# Nanobody substitutions against a Xanthomonas DUF6968 protein

The target is a DUF6968 domain-containing protein from Xanthomonas.

Target sequence: MTSIPIGDVFAQRELEFRGGDGSKQTVVVCLGKPVRDGDGPWRCPYLIEGASFRRQFWAVGEDSMQALVLAQKTVAVELEVLGKDRGGLFTWYGDTNLGLA

Starting nanobody binder, numbered sequentially along the chain: QVQLQESGGGLVQAGGSLRLSCTTSGRTFIVLLGSWFRQAPGEEREFVGAIFFRDGSTYYADSVKGRFTISRDNAKNTFYLQMNSLKTEDTAVYYCAALVYEPPERPYEWFYYWGQGTQVTVSS

This is the structural model for those sequences.
Amino acid sequence: MTSIPIGDVFAQRELEFRGGDGSKQTVVVCLGKPVRDGDGPWRCPYLIEGASFRRQFWAVGEDSMQALVLAQKTVAVELEVLGKDRGGLFTWYGDTNLGLA
Amino acid sequence: QVQLQESGGGLVQAGGSLRLSCTTSGRTFIVLLGSWFRQAPGEEREFVGAIFFRDGSTYYADSVKGRFTISRDNAKNTFYLQMNSLKTEDTAVYYCAALVYEPPERPYEWFYYWGQGTQVTVSS
């Protein structure tokens, strides 16, 4: 499947990331409007962006609601892996529960 | 490079069952999400379902919910599609796909890899 743009941001959440070296940065998670190419599956674009990294991709679902749910769960998994890879921790209002799924 | 291979396709009578496997192989990688898609002749590829490897949670298209089950084997980087109560409209080429992370060569890059497809034909 070809990439899709984030488009107009439909929803977003601001997180803080504290690296293993004590550095900190703001990380924004954005969800774009789910889109569909013809009769193909629905795709929900998402963006994870901070000062030192940027990741744009998409999740797939049967309808726009499922694509939105799967985008949030996929973002949660990507953030967990990114945190472990960087030796750091994401928080939302100081809580490690990021409220994404 | 990560490679995916489907197996278990074939011909089955309506009402029957079939189990597909998607085996992932390659150098160092972490599978985040396994997915199944299908495509009938002249149609767009459609989403069948997905499994998150970390917690095992699953999601399905409405047309297969209750009949198909996705599972995984963390030790083998393999995930499965169990298809029960098959109908003729389930006839398609079935593809597996996986979202994987390949540290350390490509930090910040997650890759969606696709299998070659396996034919499932459901006869009446």

All structures and binding effects described here are computed; none has been measured.

## L99F and Y101P

In the binder's CDR3 loop, Leu99 rests on target Phe57, while Tyr101 touches target Val81 and hydrogen-bonds to Asp85. What happens with phenylalanine at 99 and proline at 101?

Prediction: The variant ranks far lower than the start and cannot be placed reliably on the target. Proline cannot supply tyrosine's hydrogen bond, and phenylalanine may crowd its site; either could be responsible.

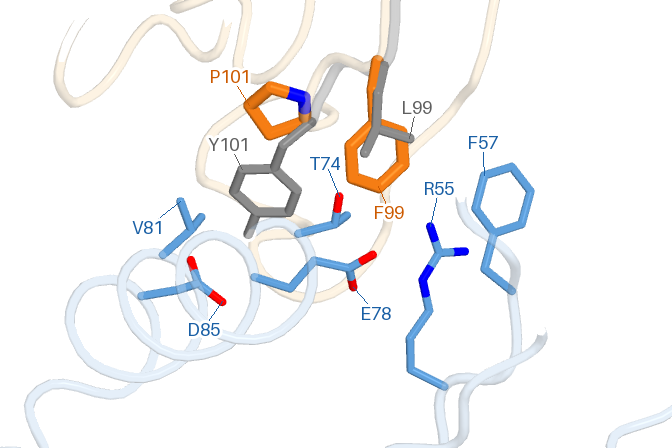
L99F and Y101P overlaid on the earlier pose near target Phe57, Val81 and Asp85, with old side chains gray, new ones orange and target residues blue. Each close-up shows one of several predicted models, with close polar atoms joined by dashes; a bond that most other predictions lack is treated as absent in the text.

## Y108R and W110L

CDR3 Tyr108 contacts target Phe53, Leu82 and Arg86, hydrogen-bonding to the last. Binder Trp110 lies against target Arg55, Glu78 and Val81, with a backbone hydrogen bond to Arg55. How do arginine and leucine compare?

Prediction: The pair is inferior to the start by the score. Its binding geometry is uncertain, though arginine plausibly suits the nonpolar Phe53 and Leu82 poorly. Leucine's own effect cannot be separated out.

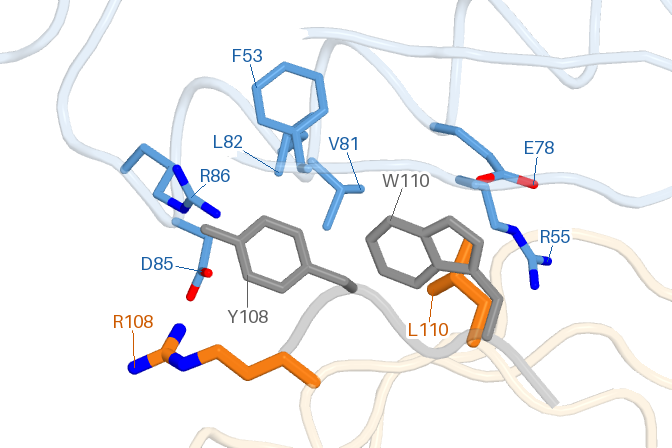
Y108R and W110L overlaid on the earlier pose near target Phe53, Arg55, Glu78 and Leu82.

## L32H and Y59R

CDR1 Leu32 touches target Val77. CDR2 Tyr59 leans on target Leu70 and Lys73, hydrogen-bonding to the lysine. What do histidine and arginine do in their places?

Prediction: They are expected to reduce affinity sharply, and no dependable pose emerges. Arginine may repel Lys73, while histidine brings polarity to a hydrophobic contact.

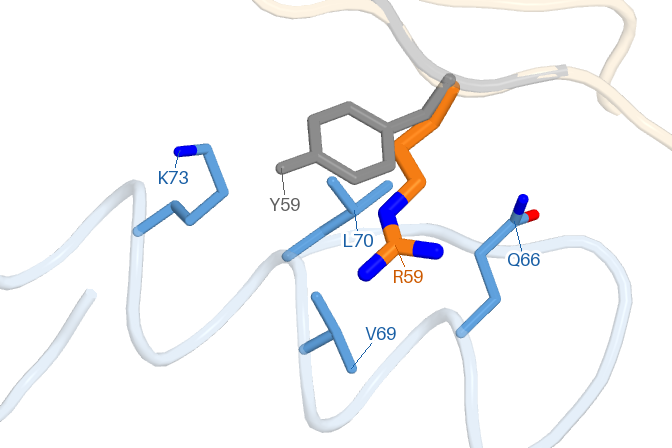
Y59R overlaid on the earlier pose near target Leu70 and Lys73.

## R106E

CDR3 Arg106 has no consistent contact with the target. Does reversing its charge with glutamate matter?

Prediction: This variant ranks far higher and becomes the best design so far. Glu106 also lacks a steady partner, and binder Tyr108 loses its hydrogen bond and packing with target Arg86. The contacts do not explain the gain; longer-range electrostatics or loop conformation might.

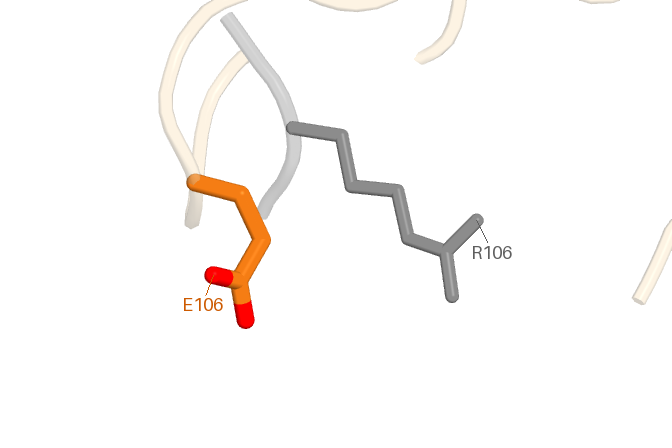
R106E, with no target residue near enough to draw.

## S57W and W110H

In the Glu106 design, CDR2 Ser57 hydrogen-bonds to target Lys73, and binder Trp110 still meets target Arg55, Glu78 and Val81. What follows from tryptophan at 57 and histidine at 110?

Prediction: The combination is computed to be strongly unfavorable, leaving the pose unresolved. Tryptophan removes serine's hydroxyl and adds considerable bulk, and histidine may be too polar for position 110.

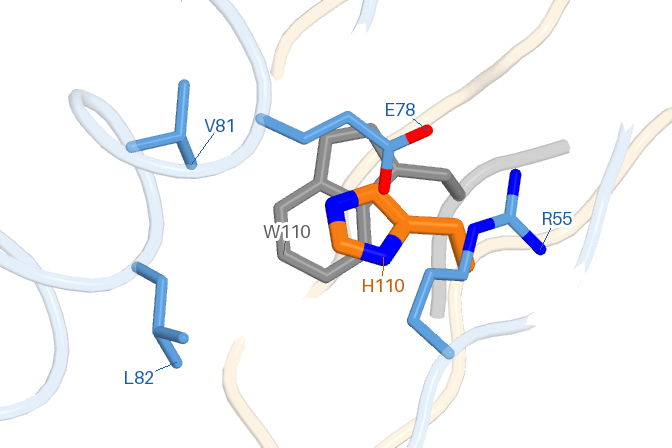
W110H beside target Arg55, Glu78, Val81 and Leu82.

## L32M and Y108W

Binder Leu32 sits against target Val77, and binder Tyr108 against target Phe53 and Leu82. How do a longer methionine and a larger tryptophan fare?

Prediction: The variant ranks worse than the best design so far. Met32 reaches target Val81 as well as Val77, while Trp108 keeps Leu82 but trades Phe53 for target Arg55. The larger ring may fit less well, or flexible methionine may cost more to hold in place.

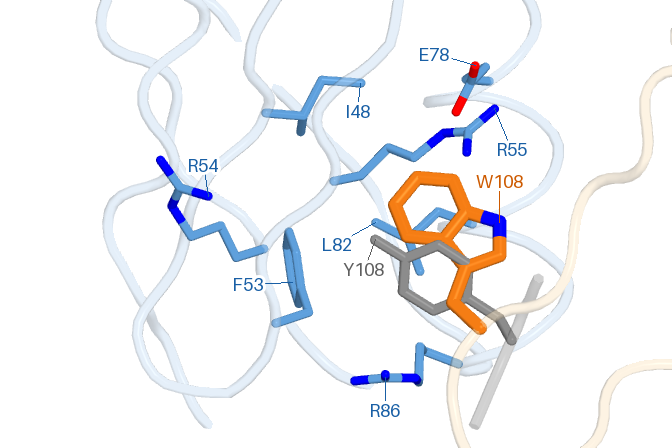
Y108W among target Phe53, Arg55, Glu78 and Leu82.

## Y59K and P104R

Binder Tyr59 lies along target Leu70 and Lys73, whereas CDR3 Pro104 has no regular partner. What if they become lysine and arginine?

Prediction: A large loss of affinity is expected, and the binder's placement is uncertain. Lys59 would put like charge beside Lys73, and removing proline could loosen CDR3.

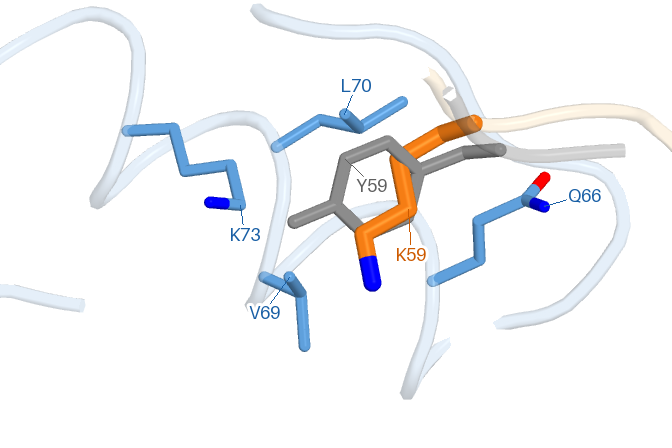
Y59K near target Gln66, Val69, Leu70 and Lys73.

## Y59V and W110N

Valine replaces binder Tyr59, which covers target Leu70 and Lys73, and asparagine replaces binder Trp110, which meets target Arg55, Glu78 and Val81. Where does this variant land?

Prediction: It ranks far lower, with no clear binding mode. Valine may be too short to reach tyrosine's partners, and asparagine offers little nonpolar surface.

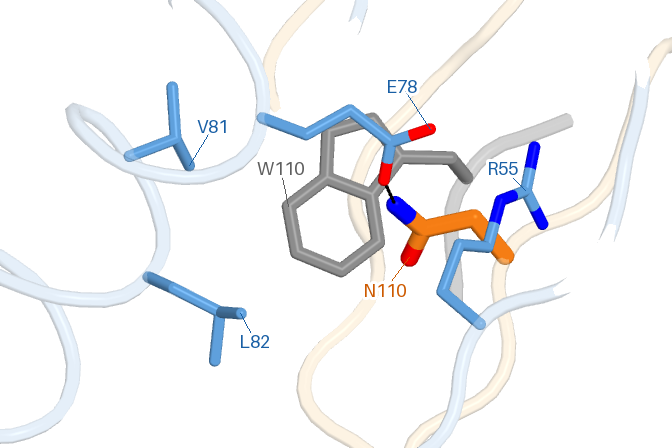
W110N beside target Arg55, Glu78, Val81 and Leu82.

## Y101R and P104L

Binder Tyr101 touches target Val81 and Asp85 and hydrogen-bonds to the aspartate; binder Pro104 makes no lasting contact. How do arginine at 101 and leucine at 104 rank?

Prediction: They rank far worse, without a trustworthy pose. Although arginine could in principle pair with Asp85, it may not replace the ring's packing on Val81. Losing proline may also alter the loop.

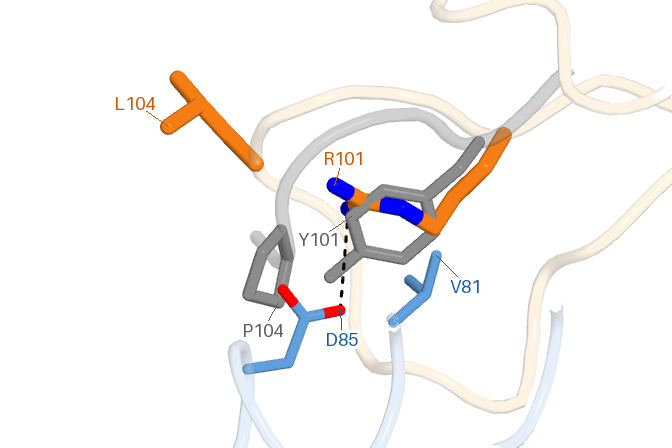
Y101R and P104L with target Val81 and Asp85.

## Y101H and Y112I

Histidine replaces binder Tyr101, the partner of target Val81 and Asp85, and isoleucine replaces CDR3 Tyr112, which rests on target Phe57. What is the effect?

Prediction: By the score, this variant is far inferior. Yet His101 keeps both partners and the hydrogen bond, and Ile112 still touches Phe57, so the contacts leave the drop unexplained. Smaller side chains may cover the same surface less fully.

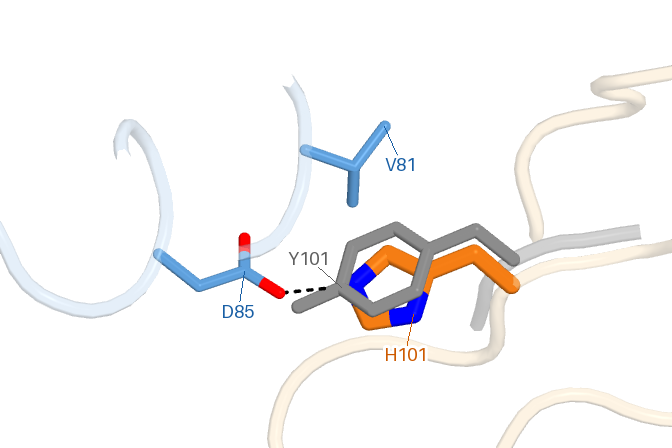
Y101H beside target Val81 and Asp85.

## F52Q

CDR2 Phe52 nestles against Leu70, Lys73, Thr74 and Val77 on a target helix. What does glutamine do here?

Prediction: This single substitution is computed to be highly unfavorable, and no reliable complex results. A flexible, polar amide probably cannot cover this largely nonpolar patch as a flat ring does.

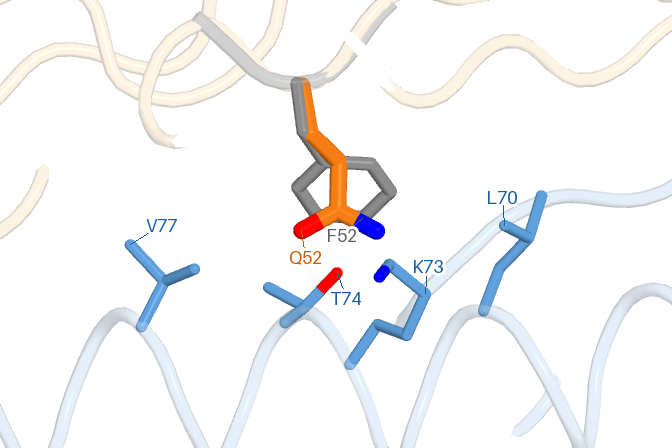
F52Q overlaid on the earlier pose near target Leu70, Lys73, Thr74 and Val77.

## P107G and W110L

CDR3 Pro107 has no persistent target contact, while binder Trp110 touches target Arg55, Glu78 and Val81 and makes a backbone hydrogen bond to Arg55. What comes of glycine at 107 and leucine at 110?

Prediction: The pair is superior by the score and joins Glu106 in the best design so far. Gly107 grazes target Asp85; Leu110 keeps Arg55 and Glu78 but loses Val81 and the hydrogen bond. Binder Tyr108 now touches Val81 and hydrogen-bonds to the Glu78 backbone, and binder Tyr112 reaches target Trp58. Together, a freer backbone and a smaller side chain may let CDR3 settle more snugly.

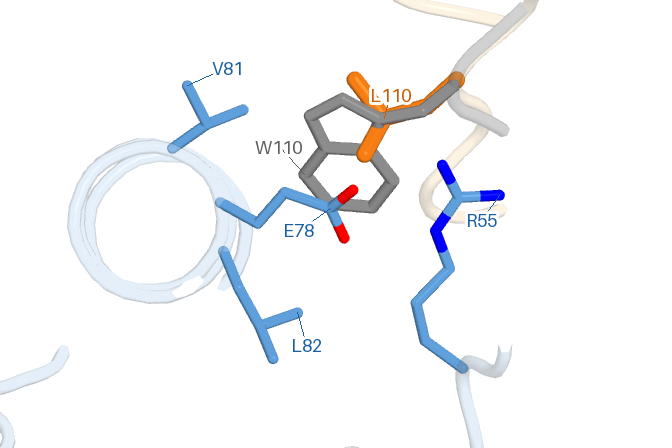
W110L beside target Arg55, Glu78, Val81 and Leu82.

## Y101R and L110Q

Binder Tyr101 rests on target Val81 and hydrogen-bonds to Asp85, and binder Leu110 contacts target Arg55 and Glu78. How do arginine and glutamine perform?

Prediction: This variant ranks far worse. The binder adopts a different pose in which neither new residue holds a steady contact, suggesting that these flexible, polar side chains cannot replace the lost packing.

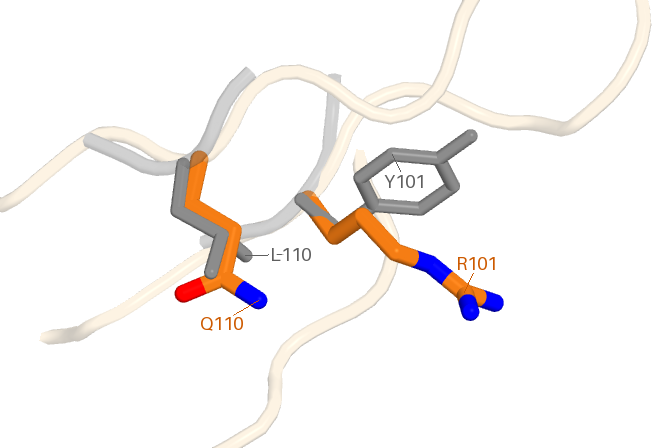
Y101R and L110Q, with the old binder overlaid on the new pose and no target residue near enough to draw.

## L32I and L110H

Binder Leu32 now touches target Val77 and Val81, while binder Leu110 lies against target Arg55 and Glu78. What happens with isoleucine and histidine?

Prediction: Together they are expected to reduce affinity greatly, and the pose is unreliable. Isoleucine's branching near the backbone may fit poorly, or histidine's polarity may be unwelcome at 110.

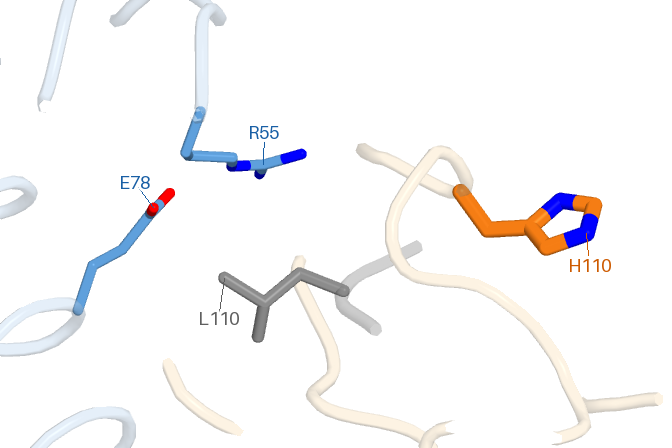
L110H overlaid on the earlier pose near target Arg55 and Glu78.

## F52E and Y108H

Binder Phe52 covers target Leu70, Lys73, Thr74 and Val77. Binder Tyr108 hydrogen-bonds to the backbone and side chain of target Glu78 and touches Val81, Leu82 and Asp85. How do glutamate and histidine compare?

Prediction: The variant is far inferior by the score and has no settled placement. Glutamate would bury a charge on a mostly nonpolar patch, and histidine may be too short for tyrosine's hydrogen bonds.

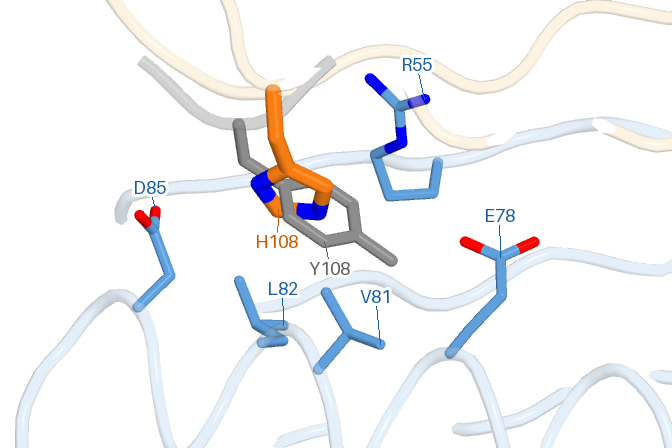
Y108H near target Glu78, Val81, Leu82 and Asp85.

## R54N and L110P

CDR2 Arg54 lies against target Glu80 in a salt bridge, close to the like-charged target Lys84. Binder Leu110 touches target Arg55 and Glu78. What do asparagine and proline bring?

Prediction: They are expected to enhance affinity, and both are carried forward. Asn54 hydrogen-bonds to Glu80, while Pro110 gives up Glu78 but rests on Arg55 and restores the backbone hydrogen bond to it. Binder Tyr108 trades packing on target Asp85 for Glu78, binder Tyr59 leaves target Lys73, and binder Asp62 no longer holds its charge near target Glu62. Less repulsion, a stiffer CDR3, or both may explain the gain.

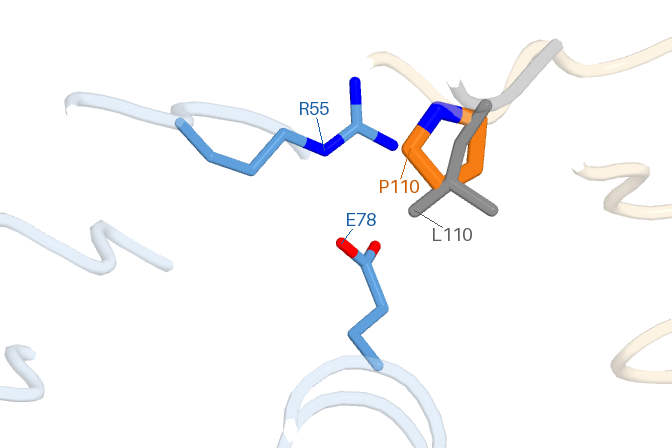
L110P beside target Arg55 and Glu78.

## N54R

Binder Asn54 hydrogen-bonds to target Glu80. What if arginine returns while Pro110 stays?

Prediction: The variant ranks far lower, so asparagine remains. Arg54 regains the salt bridge with Glu80 but again sits near target Lys84. Binder Tyr59 touches target Lys73 once more, and binder Asp62 presses against the like-charged target Glu62. These repulsions may outweigh the salt bridge.

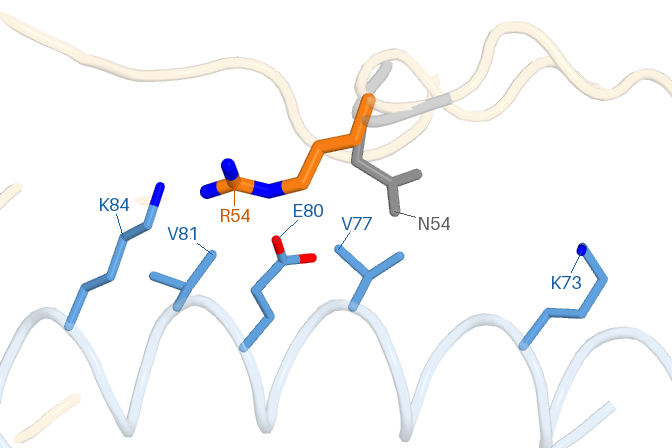
N54R near target Val77, Glu80 and Lys84.

## F52E

Binder Phe52 still sits on target Leu70, Lys73, Thr74 and Val77. What does glutamate do on its own?

Prediction: It is computed to be very unfavorable, and the binder cannot be positioned with confidence. As with glutamine, losing the hydrophobic ring is the likely cause, and any attraction to Lys73 seems not to compensate.

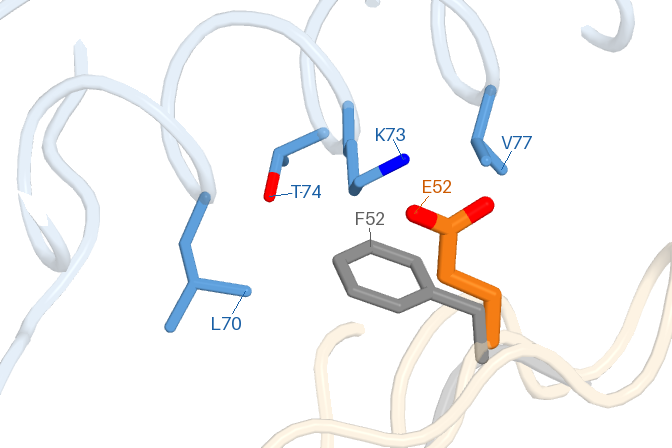
F52E beside target Leu70, Lys73, Thr74 and Val77.

## R54N, R106E, P107G and W110P together

The best design overall carries these four substitutions. It ranks far better than the start, and its interface is predicted with confidence.

Final sequence: QVQLQESGGGLVQAGGSLRLSCTTSGRTFIVLLGSWFRQAPGEEREFVGAIFFNDGSTYYADSVKGRFTISRDNAKNTFYLQMNSLKTEDTAVYYCAALVYEPPEEGYEPFYYWGQGTQVTVSS

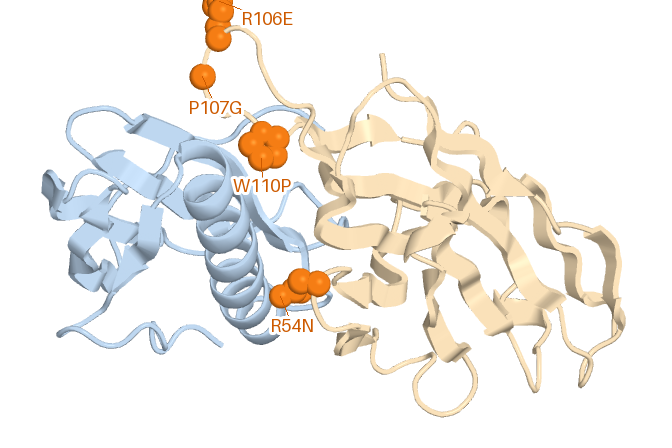
The final complex, with the target pale blue, the binder pale orange and side chains that differ from the start as orange spheres.

The predictions favor hydrophobic and aromatic coverage of the target's helical face. The clearest case is binder Phe52, where glutamine or glutamate alone ranks far lower. Binder Leu32 on target Val77 and Val81, Tyr59 on target Leu70, and Tyr101 and Tyr108, hydrogen-bonded to target Asp85 and Glu78 respectively, also look worth keeping, though they are changed only in pairs. The same holds for binder Leu99 and Tyr112 on the target's strand residue Phe57. Framework Phe37 and Phe47 cover target Val60 but are untested.

At binder position 110, the higher-ranking designs have compact, nonpolar leucine or proline alongside Gly107, whereas every variant with histidine, asparagine or glutamine there ranks far worse, always with a second substitution. Single substitutions favor neutral asparagine over arginine at 54, near target Glu80 and Lys84, and glutamate over arginine at 106, even without direct contact. Overall, the predictions favor keeping the rings that cover the helix and avoiding both polar groups on its nonpolar patches and positive charge near its lysines.